The target is the cytotoxic translational repressor of a toxin-antitoxin stability system from Candidatus Desulfovibrio trichonymphae.

Target sequence: MWTVKIHKKVKKTLKAPPVPVQKAVELLTFELRAGGPVAGTWPNYGKLGDNKHHCHLKKGKPAYVAVWLEVKKETQTIEVTYVGTHGKAPY

Starting nanobody, numbered sequentially along the chain: QVQLVESGGGLVQAGGSLRLACIASGRTDLIFATAWFRQAPGKEREFVAAITVLTDRTYYGESVKGRFTISRDNAKNTVYLQMNRLKPEDTAVYFCAAVYTYSRDLINENIYQFWGQGTQVTVSS

Predicted structure:
Amino acid sequence: MWTVKIHKKVKKTLKAPPVPVQKAVELLTFELRAGGPVAGTWPNYGKLGDNKHHCHLKKGKPAYVAVWLEVKKETQTIEVTYVGTHGKAPY
Amino acid sequence: QVQLVESGGGLVQAGGSLRLACIASGRTDLIFATAWFRQAPGKEREFVAAITVLTDRTYYGESVKGRFTISRDNAKNTVYLQMNRLKPEDTAVYFCAAVYTYSRDLINENIYQFWGQGTQVTVSS
């Protein structure tokens, strides 16, 4: 089982997206805790580098995405670093 | 397993406030959501509020929305229910409940796996 944390900046804005997106984040973080950083069943899932991952949280406009990091070492820790629209995503 | 203990119940006048606490011990790292339910004498158990541990997303029963606030202190393994503007209709035994598994339906009492013994809240007019 993995430790999932949400970066402070993301926490401040988690209520801003539409409710379906908020529920998607809830499900995604639960799955990341249970199974680790690879979320292959999520829309547009992909790796963005060595320890950086992303997926779409729903289809349609505007597209919402999540980005998370494997915080490596021995701790099996994931940090969600972005939740928001695709146009503002840090990739 | 996880054990849940409620505290903070008591007698309060209508319009007053109380803060309930649900303290978790044991395998608390597996909790997905913690909720409050209440049951008045002769009535079915009613959903009050829930909070999820990963995103702190909150849910409220219609009868308490705007008056009650659920919150969580991860460091203390404690979930709080702040109850404001209390009414005689809020008189009940309040139960803390928790679940390990994901669910979209956090208002359904049947998904909750672990229950506290309850704490009495009495609101006098």
């Amino acid at each position: 089982m993995w430790t999932v944390k949400i970066h402070k900046k993301v926490k401040k804005t988690l209520k801003a997206p539409p409710v379906p997106v908020q529920k998607a984040v809830e499900l995604l973080t639960f799955e990341l805790r249970a199974g680790g950083p690879v979320a292959g069943t999520w829309p547009n899932y992909g790796k963005l580098g060595d320890n950086k991952h992303h997926c779409h949280l729903k289809k349609g406009k505007p597209a919402y995405v999540a980005v998370w990091l494997e915080v490596k070492k021995e701790t099996q820790t994931i940090e969600v670093t972005y939740v928001g629209t695709h146009g503002k995503a840090p990739y | 397993q996880v054990q849940l203990v409620e505290s903070g119940g008591g007698l309060v006048q209508a319009g007053g406030s109380l803060r309930l606490a649900c303290i978790a011990s044991g395998r608390t790292d597996l909790i997905f959501a913690t909720a409050w339910f209440r049951q008045a004498p002769g009535k079915e158990r009613e959903f009050v509020a829930a909070i999820t541990v990963l995103t702190d997303r909150t849910y409220y029963g219609e009868s308490v929305k705007g008056r009650f606030t659920i919150s969580r202190d991860n460091a203390k393994n404690t979930v709080y229910l702040q109850m404001n503007r209390l009414k005689p209709e809020d008189t009940a035994v309040y139960f803390c409940a928790a679940v390990y598994t994901y669910s979209r339906d956090l208002i359904n009492e049947n998904i909750y796996q672990f229950w506290g013994q309850g704490t009495q809240v009495t609101v006098s007019s």

All structures and outcomes here reflect how a structure prediction model sees the interface, and none is a laboratory measurement.

## Trial 1: Y102F and R104T

What happens when the binder's CDR3 takes two substitutions, Y102F and R104T?

Result: The pair is predicted to improve binding, and this design becomes the template. F102 lacks tyrosine's hydroxyl but rests against the same helical target residues, E26, L27 and F30. R104 had no consistent contact, while the smaller, neutral T104 grazes the target's K23. In CDR2, the binder's D56 also reaches the target's K11. This trial alone cannot separate the two substitutions.

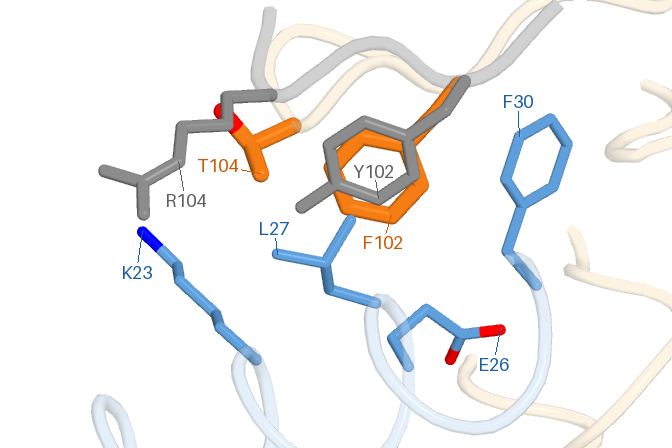
Y102F and R104T beside target residues K23, E26, L27 and F30, with old side chains in gray, new ones in orange and the target's residues in blue. Dashes in these pictures mark polar contacts in a single prediction; the text goes by what most predictions agree on, which may be fewer bonds.

## Trial 2: L30I and F102Y

How does the template respond to L30I in CDR1 together with F102Y in CDR3?

Result: Predicted binding is impaired, so the template stays. I30 keeps leucine's contact with the target's M1 and its backbone hydrogen bond to R33, and Y102 has the same neighbors as F102. The visible loss lies elsewhere, between the binder's D56 and the target's K11. Either substitution could be responsible.

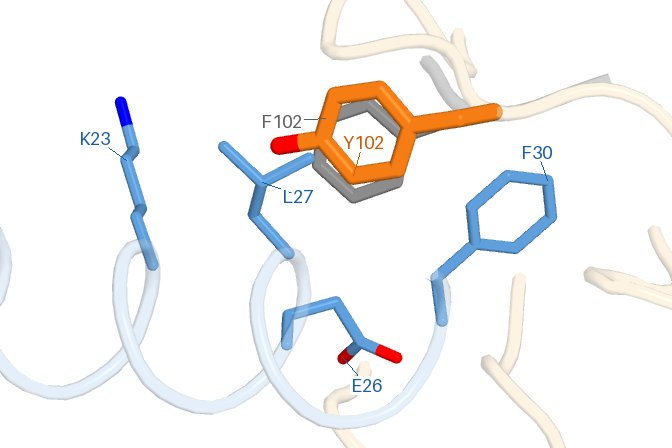
F102Y with target residues K23, E26, L27 and F30.

## Trial 3: T104R

What does T104R, a return to the starting CDR3 residue, do on its own?

Result: It is predicted to impair binding, and T104 is retained. Threonine brushes the target's K23, whereas arginine brushes L27. Such light contacts explain little, though a long, positive side chain may be unwelcome near a lysine. The comparison does suggest that R104T contributed to the gain in trial 1.

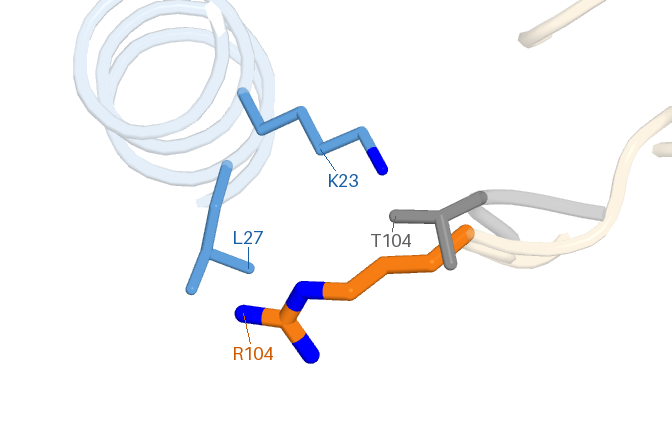
T104R with target residues K23 and L27.

## Trial 4: L54I

Does it matter if L54I moves the branch point of a CDR2 side chain?

Result: The substitution is predicted to improve binding and joins the template. L54 lay against the target's T29, F30 and R33. I54 keeps T29 and R33, leaves F30, and reaches V4 and I6 on a target strand. The binder's T55 also gains I6 and its R57 gains E26, while its F32 loses E26. Isoleucine's shape probably fits better into the greasy space between helix and strand.

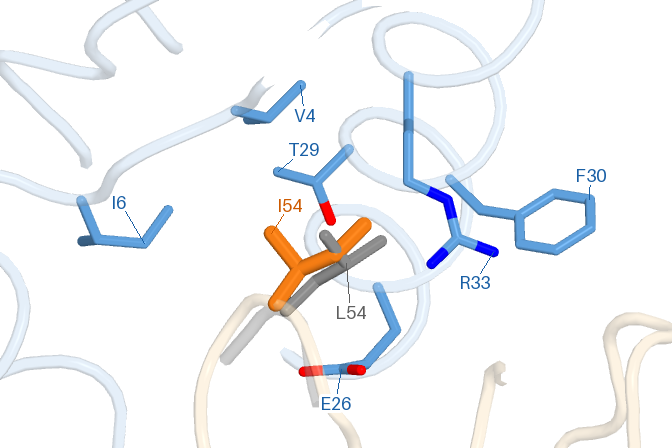
L54I with target residues V4, I6, E26, T29, F30 and R33.

## Trial 5: L30Q and F102M

What follows from combining L30Q in CDR1 with F102M in CDR3?

Result: The combination is predicted to impair binding severely and is dropped. The model cannot place this binder reliably, so its contacts are unknown. Glutamine brings a polar group where leucine met the target's M1, and flexible methionine replaces the ring that lay against E26, L27 and F30. Either could be costly.

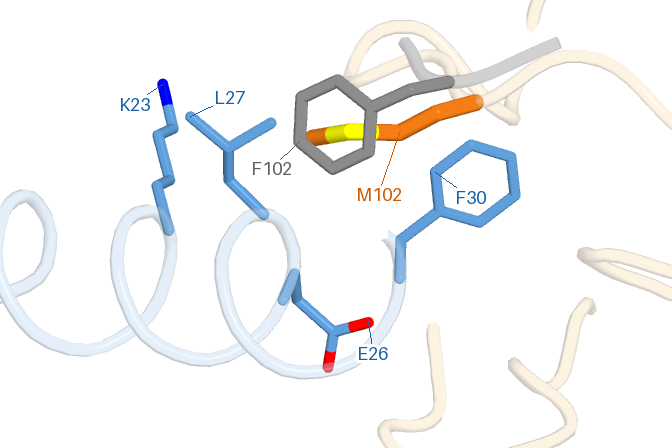
F102M with target residues K23, E26, L27 and F30.

## Trial 6: D29Y and T58Q

How do D29Y in CDR1 and T58Q in CDR2 fare together?

Result: They are predicted to impair binding, and neither is kept. In the template, D29 only skims the target's M1 and R33. Y29 sits more firmly against M1 but no longer touches R33, and Q58 grazes the target's K15 just as threonine did. Removing a negative charge near R33 might hurt, but the contacts offer no clear cause.

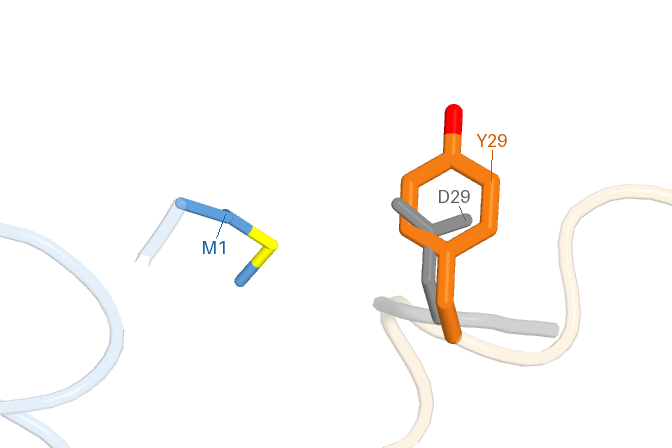
D29Y with target residue M1.

## Trial 7: D56E

What if D56E lengthens an acidic CDR2 side chain by one carbon?

Result: Predicted binding is essentially unchanged, and the template keeps D56. Aspartate nestles against the target's K11 and forms a salt bridge with it. Glutamate preserves the bridge without the close fit, and the binder's T55 loses touch with the target's I6. The charge pairing appears to matter more than the exact length.

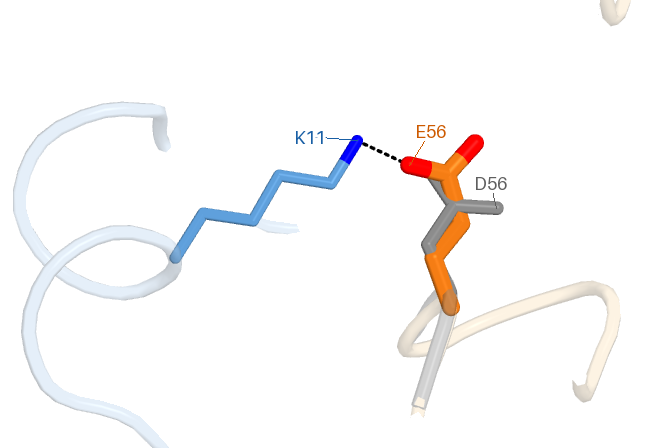
D56E with target residue K11.

## Trial 8: T55A and D56R

What comes of the adjacent CDR2 substitutions T55A and D56R?

Result: Together they are predicted to impair binding greatly, so both are discarded. T55 had contacted the target's I6, L14 and E26, with a hydrogen bond to E26, and D56 had paired with K11. The binder now docks differently, with A55 against the target's W42 and R56 finding no lasting partner. Alanine lacks the hydroxyl and arginine would repel K11, so either may have unsettled the original pose.

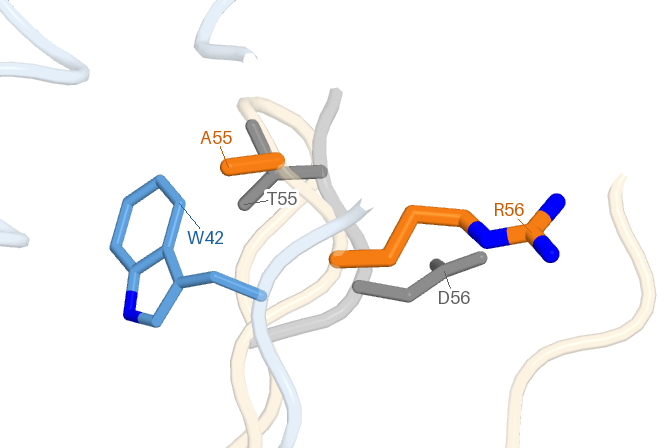
T55A and D56R with target residue W42, the old binder laid onto the new pose.

## Trial 9: F32H

What is the effect of F32H, which exchanges one ring for another in CDR1?

Result: Binding is predicted to be strongly impaired, and F32 stays. Phenylalanine leans on the target's F30, whereas histidine meets E26. The binder's I31 loses its backbone hydrogen bond to R33, and its I54 loses V4 and R33. New backbone hydrogen bonds from the binder's V53 and I54 to K11, and a contact from T55 to Q22, evidently do not compensate. The nonpolar ring on F30 probably helps hold both loops in position.

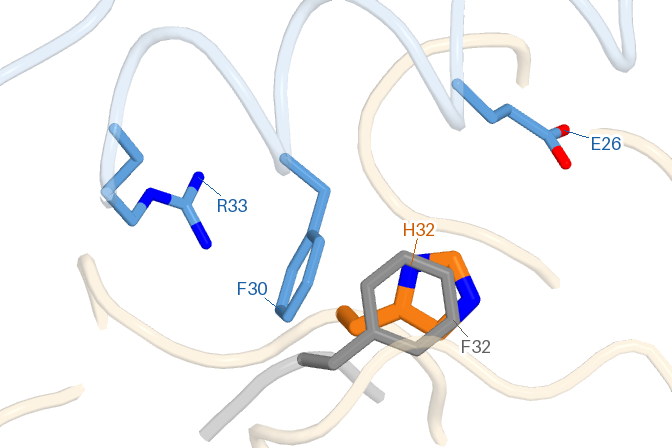
F32H with target residues E26, F30 and R33.

## Trial 10: L30D

What happens when L30D places an acid in CDR1?

Result: The prediction is a large impairment of binding, leaving the template as it was. L30 touched the target's M1 and hydrogen-bonded to R33 through its backbone, but the D30 variant has no trustworthy placement. Although R33 is positively charged, this position seems to need a hydrophobic partner for M1. That would also fit the L30Q result in trial 5.

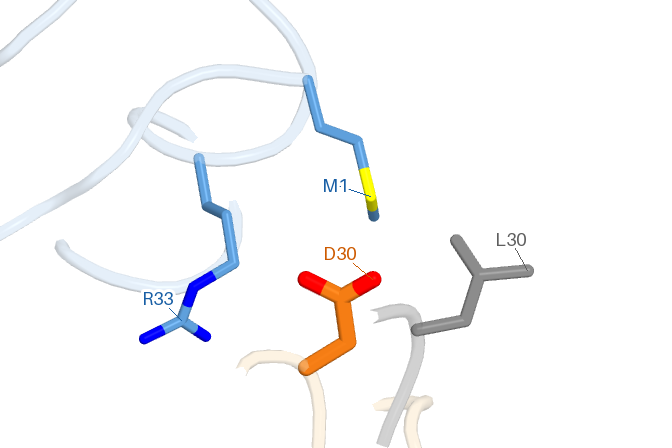
L30D with target residues M1 and R33.

## Trial 11: D56N

How does D56N, swapping an acid for its amide in CDR2, affect the design?

Result: It is predicted to impair binding sharply and is not adopted. Asparagine is nearly the size of aspartate, yet it loses the salt bridge to the target's K11 and makes no persistent contact. Since glutamate was tolerated, negative charge is very likely what this position supplies.

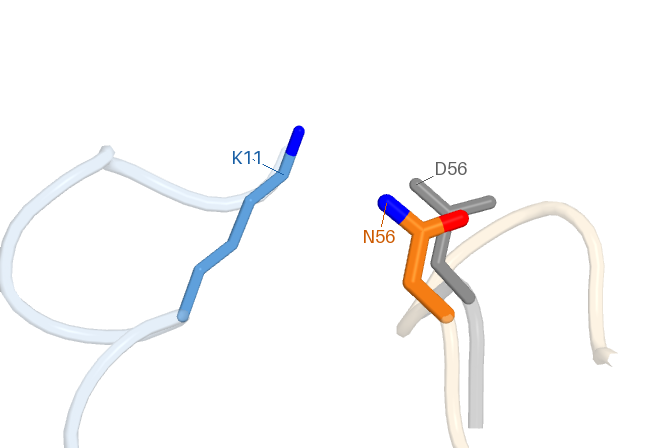
D56N with target residue K11.

## Trial 12: I31E

What does I31E do at a CDR1 position that meets the target through its backbone?

Result: This substitution is predicted to impair binding heavily, so I31 remains. Both residues make the backbone hydrogen bond to the target's R33, and the contacts therefore do not account for the drop. Isoleucine may support the loop's shape in a way that charged glutamate cannot.

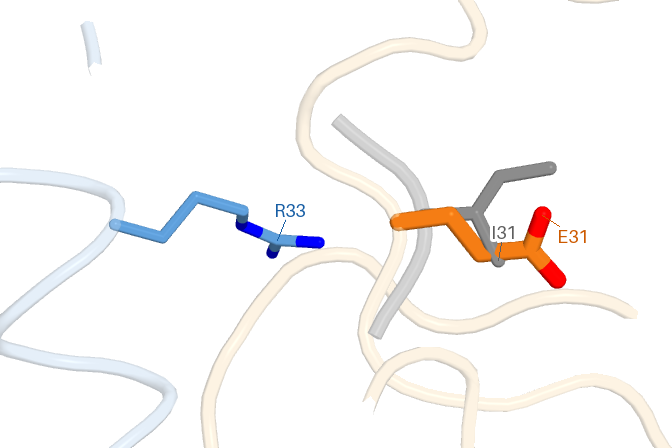
I31E with target residue R33.

## Trial 13: F102L

What changes when F102L replaces a CDR3 ring with a branched chain?

Result: Predicted binding is substantially impaired, and the template holds on to F102. Leucine still meets the target's L27 and F30 but loses E26. Hydrophobicity alone seems insufficient here, as a broad, flat ring covers more of the helix face.

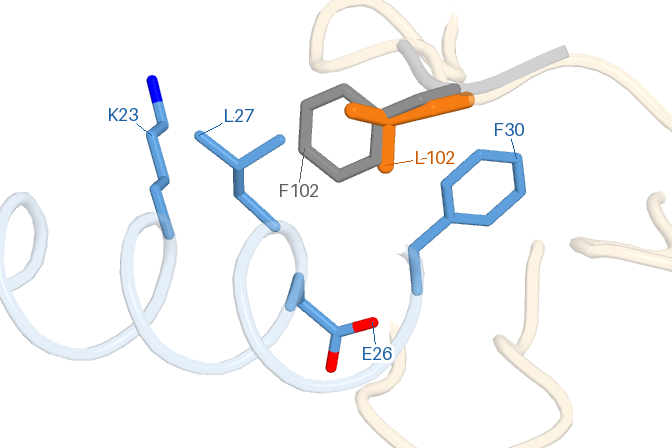
F102L with target residues K23, E26, L27 and F30.

## Trial 14: T55K

How does CDR2 respond to the lysine introduced by T55K?

Result: T55K is predicted to impair binding severely and is set aside. Threonine fit among the target's I6, L14 and E26 and hydrogen-bonded to E26. With lysine, the model finds no convincing arrangement. Although it could in principle pair with E26, lysine is probably too long and too charged for this partly hydrophobic space.

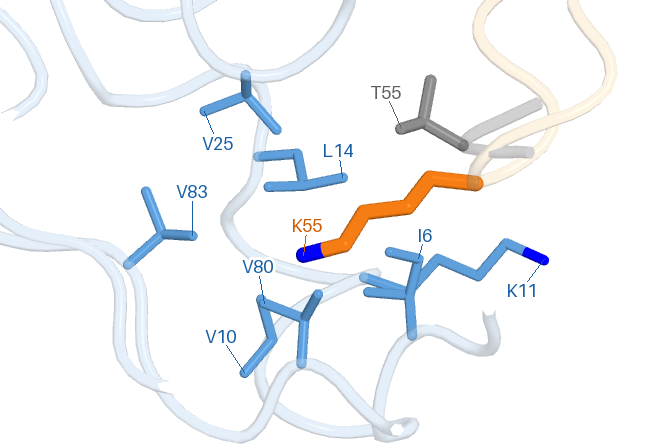
T55K laid onto the earlier design's pose, with target residues I6, V10, K11, L14, V25, V80 and V83.

## Trial 15: T101I and F102A

What do the neighboring CDR3 substitutions T101I and F102A bring?

Result: The pair is predicted to impair binding by a wide margin, and neither carries forward. T101 grazed the target's F30, while I101 has no regular contact. A102 keeps F30 but loses E26 and L27, although the binder's T104 now meets L27. The missing ring is a plausible cause given F102L, but T101I may contribute.

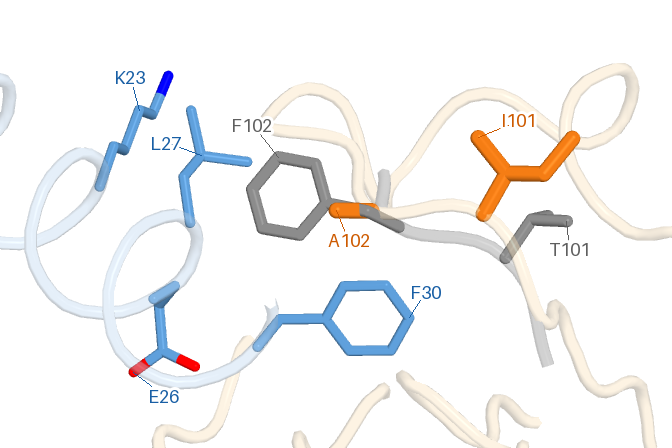
F102A and T101I with target residues K23, E26, L27 and F30.

## Trial 16: R57L

What happens when R57L trades a CDR2 charge for a hydrophobic side chain?

Result: It is predicted to improve binding and enters the template. R57 touched the target's Q22 and E26, hydrogen-bonding to Q22. L57 gives up Q22 and settles against L14, K15 and E26. The binder's T58 gains a backbone hydrogen bond to K15 and its Y59 gains a hydrogen bond to E26, while T55 loses I6. Leucine probably suits L14 and the carbon stem of K15, letting CDR2 sit more snugly.

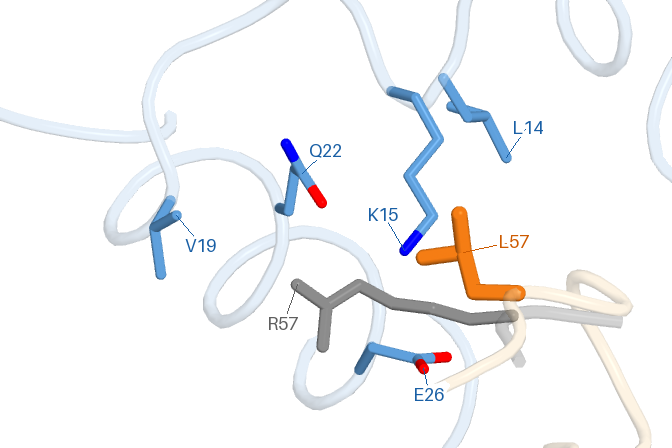
R57L with target residues L14, K15, V19, Q22 and E26.

## What this target wants

The best design carries L54I, R57L, Y102F and R104T. It has a confidently modelled interface and is predicted to bind far better than the starting nanobody.

Final sequence: QVQLVESGGGLVQAGGSLRLACIASGRTDLIFATAWFRQAPGKEREFVAAITVITDLTYYGESVKGRFTISRDNAKNTVYLQMNRLKPEDTAVYFCAAVYTFSTDLINENIYQFWGQGTQVTVSS

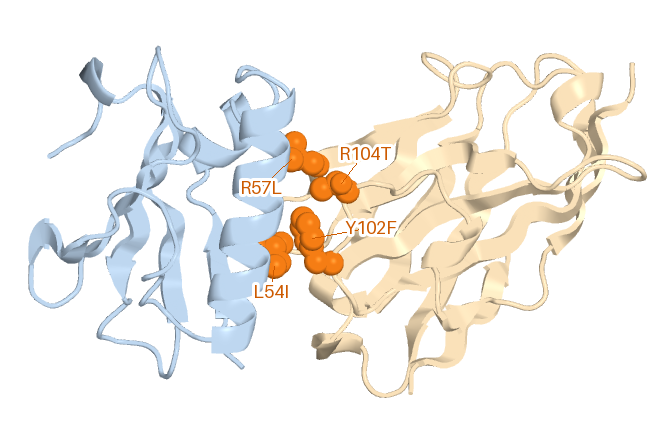
The final complex, with the target in pale blue, the binder in pale orange and side chains that differ from the start as orange spheres.

The predictions favor a binder that covers the target's helix from K23 to R33 and extends onto the nearby strand and loop. In CDR1, they favor hydrophobic L30 against the target's M1 and aromatic F32 against F30, with the backbones of L30 and I31 hydrogen-bonding to R33. In CDR3, they favor phenylalanine at 102 across the target's E26, L27 and F30, and threonine over arginine at 104.

In CDR2, the preferred side chains are isoleucine at 54, reaching the target's V4, and leucine at 57, against L14 and K15. The binder's T52, T55 and Y59 supply hydrogen bonds to the target's E26, while position 56 needs an acid, aspartate or glutamate, for K11.

The predictions argue against acids at binder positions 30 and 31, histidine at 32, lysine at 55, loss of the negative charge at 56 and loss of the ring at 102.